The target, a bacterial protein of the DUF1904 family, had this sequence: MPFIRFHGFDEGFLKSFSPLLKQQLSVIMGVHENIVKIELVSSQPISDLPKYVEILMFPRPQEAHDVIAKWLNDQLEQRGFPKTHIFFVLLAPSLYYKEGKPLVNYTYAEWPAMKT

The starting binder was a nanobody, numbered here sequentially along its chain: QVQLVESGGGLVQAGGSLRLSCAASGNIFSLNKVGWYRQTPGSQRELVATIIGFGSSNAGNTNYVDSVKGRFTISGDNAKNTVYLQMSSLKPEDTAVYYCNLASFDVKTLKLYNYWGQGTQVTVSS

The site combined helical target residues, including Q23, Q24, V27, I28, V67, K70 and W71, with loops around G30 to H32 and E110 to P112. The binder's CDR3 lay mainly against the helices, while CDR1, CDR2 and nearby framework met the loops. Binder K33 formed a salt bridge with target E33. All structures and binding outcomes described here were predicted from models of the complex, not measured.

## Variant 1: I52->R and A103->G

Binder I52, in CDR2, rested against target G30, V31 and H32, while A103, in CDR3, grazed target V27. Mutating them to arginine and glycine reduced predicted binding. R52 hydrogen-bonded to the backbone of target V27, I28 and E110, and G103 still only grazed V27. The binder shifted, losing its salt bridge and the hydrogen bonds from its T50 and N61 to target H32. The new bonds probably did not repay these losses.

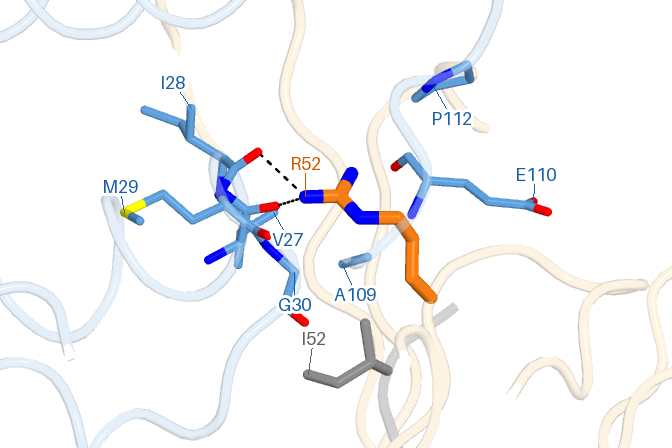
I52->R is shown near target V27, I28 and E110, with the old side chain gray, the new one orange and target residues blue. The close-ups each come from a single predicted structure, whose polar contacts are dashed; some don't hold up in repeat predictions, and the text doesn't count them.

## Variant 2: I52->G and F105->H

Binder I52 lost its side chain, and histidine replaced F105, the CDR3 residue nestled against target I28, V67 and W71. The pair was predicted to be very harmful. No reliable binding arrangement emerged, so new contacts could not be assigned. Weakening two hydrophobic contact points at once was a plausible cause.

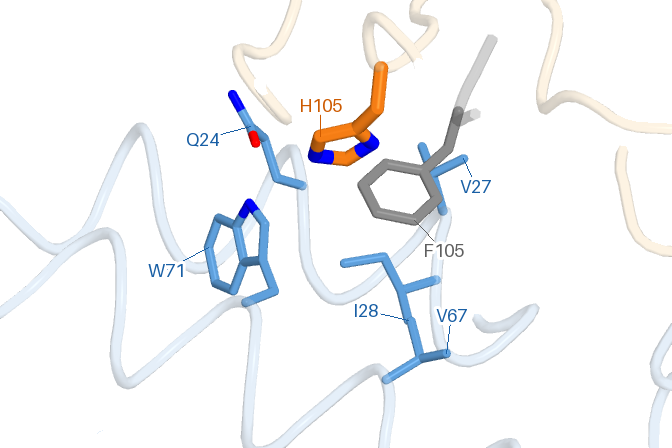
F105->H is shown near target I28, V67 and W71, with the variant laid onto the earlier design's pose.

## Variant 3: F105->I

Isoleucine alone replaced the binder's ring against target I28, V67 and W71. This was expected to reduce affinity. I105 touched target Q24, V27 and I28, no longer reaching V67 or W71. The binder moved and gained contacts elsewhere, but its I52 left target V31 and H32, and T50 lost its hydrogen bond. Hydrophobicity apparently was insufficient without the ring's shape and reach.

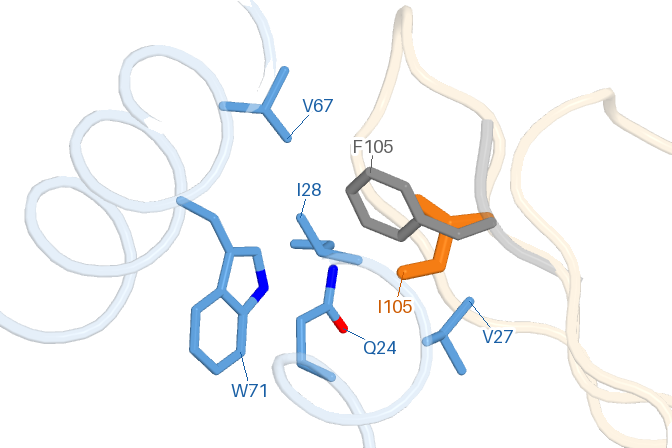
F105->I is shown among target Q24, V27, I28, V67 and W71.

## Variant 4: S30->P

Binder S30, in CDR1, lay against target P112. With proline in its place, predicted binding improved, and this variant became the running best. P30 touched the same residue. Proline restricts the backbone and offers a compact nonpolar ring, so it may have steadied CDR1 or fitted the target's proline more snugly.

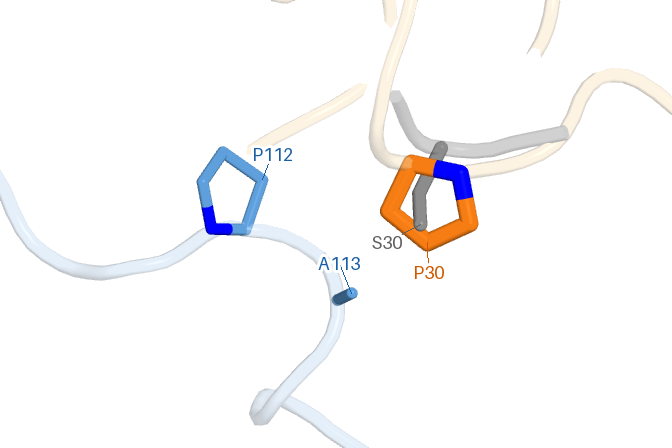
S30->P is shown beside target P112 and A113.

## Variant 5: T50->K and S57->Q

In the binder's CDR2, T50 hydrogen-bonded to target H32 and S57 brushed target K115. Lysine and glutamine at these positions were predicted to destabilize the complex. K50 only skimmed target H32 and E33, and Q57 found no lasting partner. Binder K33 gained a hydrogen bond to target S26, but binder N61 lost its packing against H32. A looser hold on that histidine was a likely cost.

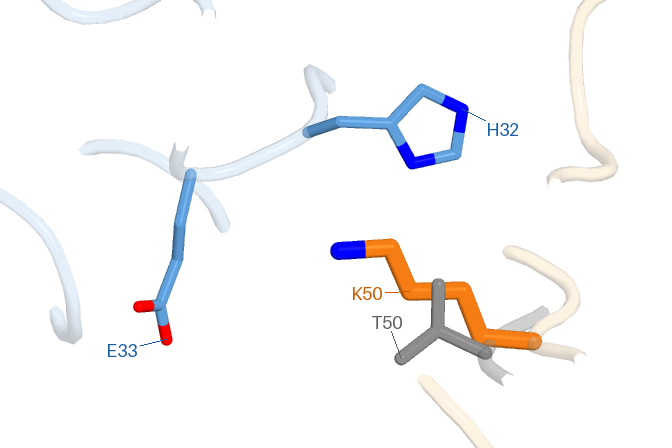
T50->K is shown beside target H32 and E33.

## Variant 6: I52->S and N114->S

Serines replaced binder I52, which covered target G30 to H32, and N114, a CDR3 residue in faint contact with target Q23. Predicted binding fell sharply. S52 reached only G30, and S114 had no steady contact. Despite gains elsewhere, binder T50 lost its hydrogen bond to H32 and N61 its packing there. Serine was probably too small and polar to cover this loop, although position 52 was never mutated alone.

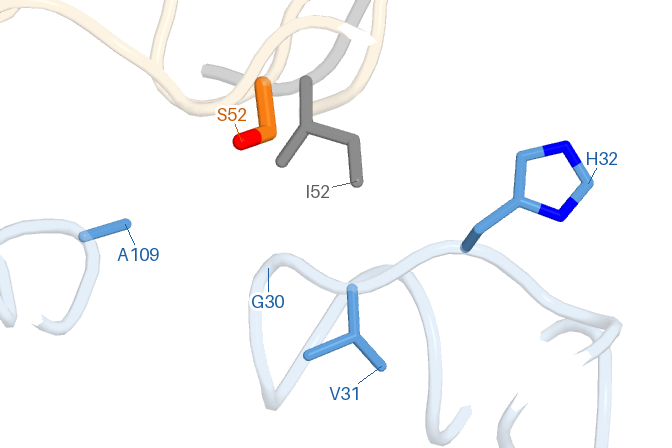
I52->S is shown near target G30, V31 and H32.

## Variant 7: P30->L

Leucine replaced the binder proline resting on target P112. The mutation was predicted to be harmful. L30 still lay against P112, so contacts alone did not explain the loss. Since proline had outperformed both serine and leucine, its rigidity or compact shape seemed more important than nonpolar bulk.

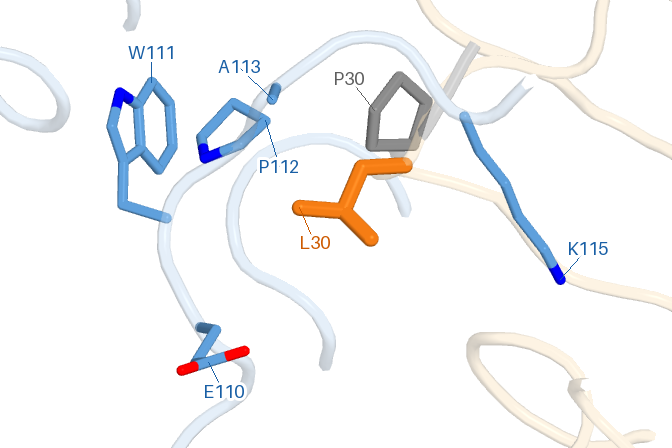
P30->L is shown beside target W111, P112 and A113.

## Variant 8: F105->W and L112->I

Both mutations lay in the binder's CDR3, where F105 met target I28, V67 and W71, and L112 met target Q24 and V27. Together they were expected to reduce affinity greatly. The model gave no dependable placement of the binder. Tryptophan's larger ring system or isoleucine's branch near the backbone may have fitted poorly against the helices, but their effects could not be separated.

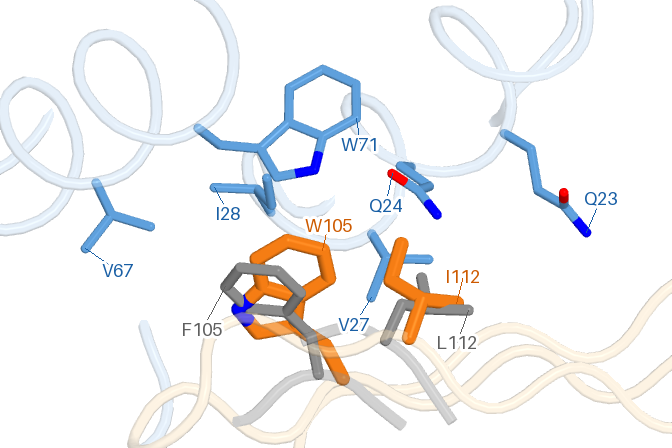
F105->W and L112->I are shown near target Q24, V27, I28, V67 and W71.

## Variant 9: P30->S and L110->Y

Binder P30, against target P112, reverted to serine, while tyrosine replaced L110, a CDR3 residue lying on target K70 and W71. The combination was predicted to destabilize the complex severely. S30 still touched P112 and hydrogen-bonded to the backbone of target A113, while Y110 kept leucine's partners and added V67. These extra contacts did not explain the outcome. Losing proline probably contributed, and the bulkier tyrosine may have added to the penalty.

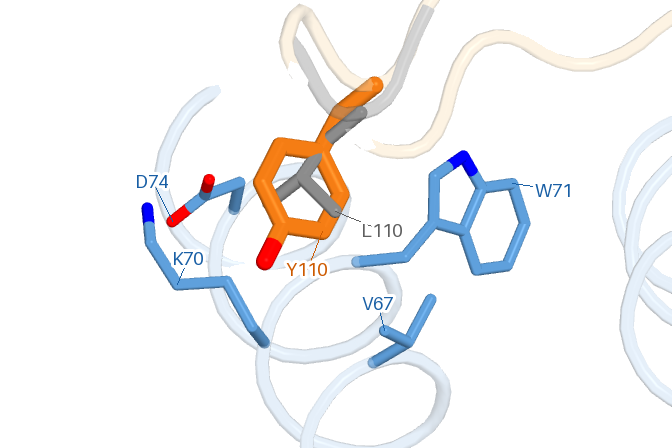
L110->Y is shown beside target V67, K70, W71 and D74.

## Variant 10: S57->T and A103->L

Binder S57 and A103, which scarcely touched target K115 and V27 respectively, became threonine and leucine. Predicted binding was essentially unchanged, and neither mutation was carried forward from this variant. T57 brushed target E110, while L103 settled against target Q23 and V27. There was apparently room for leucine, but filling it brought no net benefit in this pairing.

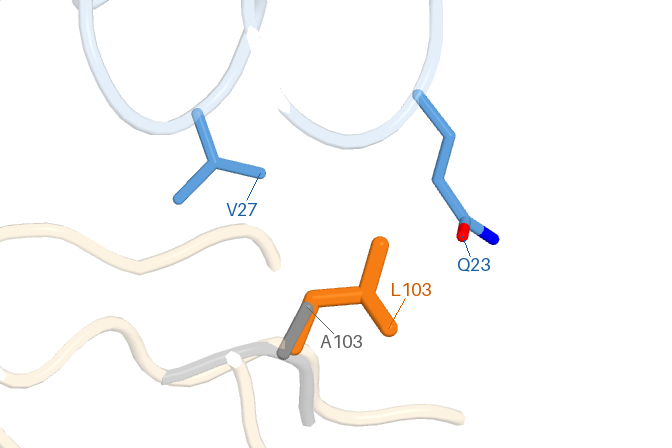
A103->L is shown beside target Q23 and V27.

## Variant 11: S56->R and L112->M

Arginine replaced binder S56, a CDR2 residue just touching target P112, and methionine replaced binder L112, which lay on target Q24 and V27. The pair was expected to enhance affinity, and both mutations joined P30 in the running best. R56 lay against P112 and hydrogen-bonded to the backbone of target E110, while M112 kept leucine's partners. Arginine's reach, methionine's flexible fit against the helix, or both could have been responsible.

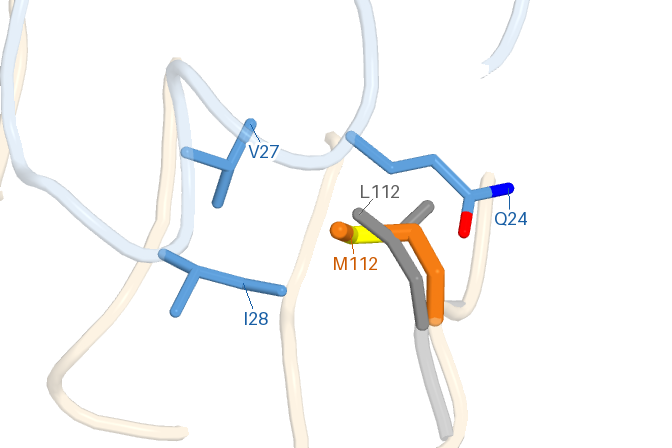
L112->M is shown beside target Q24, V27 and I28.

## Variant 12: L31->I and A103->L

Binder L31, in CDR1, contacted target W111 and P112. It became isoleucine, and A103, at the edge of target V27, again became leucine. These mutations were predicted to be helpful, and both entered the running best. I31 kept leucine's partners and added V27, while L103 again met Q23 and V27. The earlier neutral result with L103 pointed toward I31, though the two might have cooperated in enclosing V27.

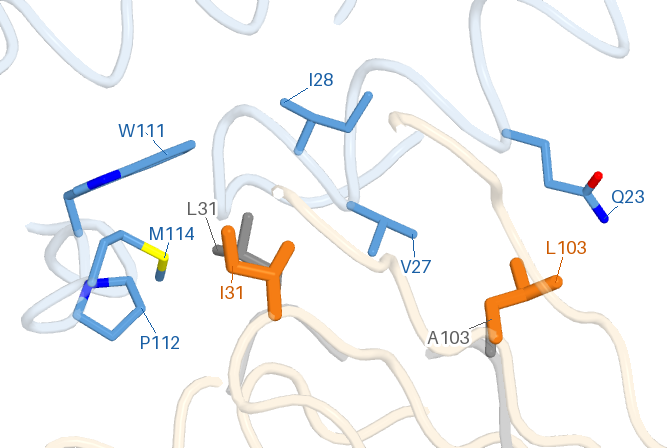
L31->I and A103->L are shown near target Q23, V27, W111 and P112.

## Variant 13: R56->I and N58->R

Binder R56, which contacted target P112 and the E110 backbone, became isoleucine. Nearby N58, which skimmed target A109 and E110, became arginine. The pair was predicted to be harmless but no improvement, so the running best stood. I56 made no lasting contact, R58 only brushed E110, and binder V107 lost contact with target W111. R56 therefore seemed dispensable, unless the positive charge at position 58 compensated.

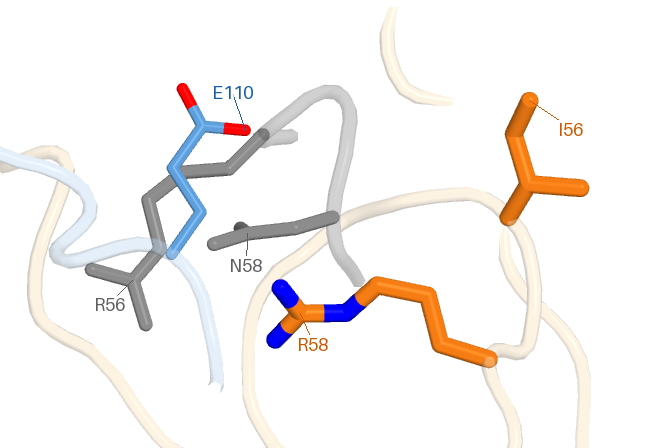
R56->I and N58->R are shown near target E110, with the old binder laid onto the new pose.

## Variant 14: F105->Y

This mutation added a single hydroxyl to the binder ring lodged against target I28, V67 and W71. Predicted binding was greatly reduced. Y105 kept those partners, and binder T50 regained a hydrogen bond to target H32 that the running best lacked, so the contacts did not account for the drop. The hydroxyl may have crowded this nonpolar patch or shed water without finding a partner.

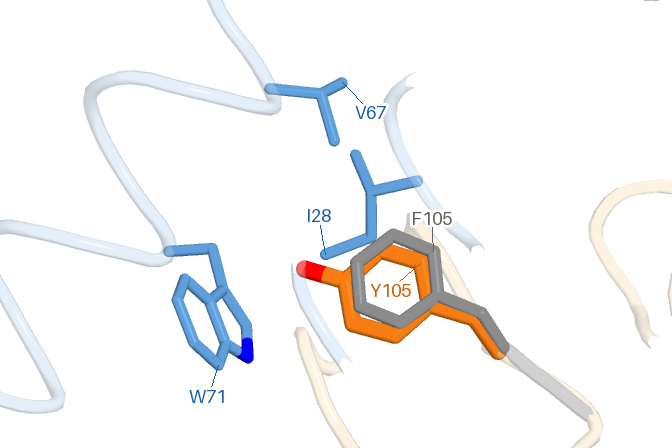
F105->Y is shown among target I28, V67 and W71.

## Variant 15: F29->G and I31->L

In the binder's CDR1, glycine replaced F29, which had no steady target contact, and I31, which touched target V27, W111 and P112, reverted to leucine. This was expected to reduce affinity. G29 likewise stayed clear of the target, L31 lost V27, and binder R56 lost its hydrogen bond to target E110. The result fitted a preference for isoleucine, although glycine could also have loosened the loop.

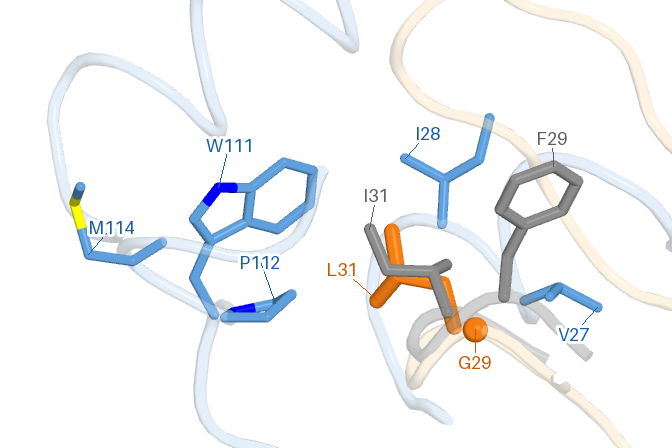
I31->L and F29->G are shown with target V27, W111 and P112.

## Variant 16: I31->P and R56->K

Proline replaced binder I31, which bridged target V27, W111 and P112, and lysine replaced R56, which contacted target E110 and P112. Predicted binding was reduced. P31 touched V27, I28 and P112 but not W111, and K56 made no lasting contact. Binder G60 gained a backbone hydrogen bond to target H32. Because losing R56 had been tolerated once, proline's poorer reach or altered backbone was the likelier, though unproven, cause.

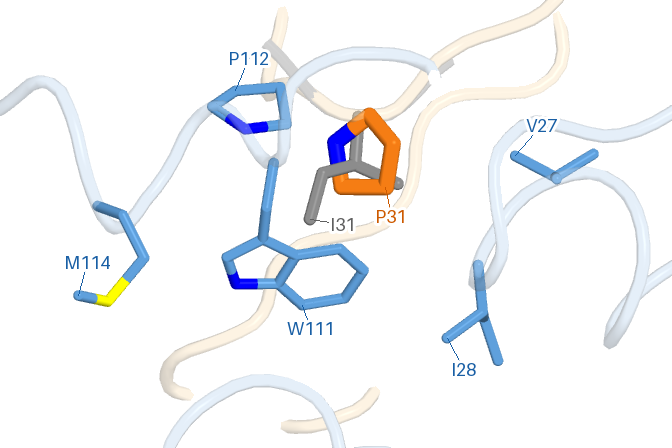
I31->P is shown near target V27, I28, W111 and P112.

## What the predictions favored

The best design was variant 12, carrying S30->P, L31->I, S56->R, A103->L and L112->M. Its modeled interface was confident, and its predicted binding was greatly improved over the start.

Its sequence was: QVQLVESGGGLVQAGGSLRLSCAASGNIFPINKVGWYRQTPGSQRELVATIIGFGRSNAGNTNYVDSVKGRFTISGDNAKNTVYLQMSSLKPEDTAVYYCNLLSFDVKTLKMYNYWGQGTQVTVSS

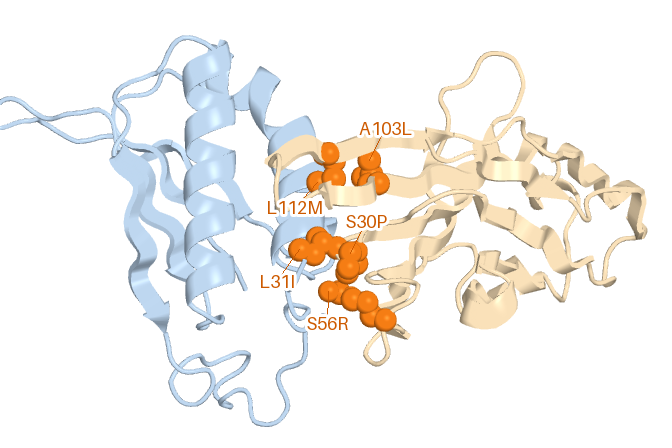
The whole final complex is shown with the target pale blue, the binder pale orange and side chains that differ from the start as orange spheres.

The predictions favored closely fitted nonpolar side chains. Binder F105 suited target I28, V67 and W71, with even isoleucine or tyrosine faring worse. Binder I52 covered target G30 to H32, beside framework T62 and N63, which also held H32. In CDR1, rigid P30 suited target P112, and I31 linked target V27 to W111 and P112.

Binder L103 and M112 flanked target V27, L110 lay on K70 and W71, and V107 met V67, W111 and M114, though none of these was tested alone. The salt bridge from binder K33 persisted, while R56 appeared replaceable.

The predictions argued against replacing F105 or P30 and, less directly, against tiny or polar residues at binder position 52, lysine at 50, proline at 31 and tyrosine at 110. Extra hydrogen bonds did not reliably improve predicted binding when they came at the expense of a good nonpolar fit.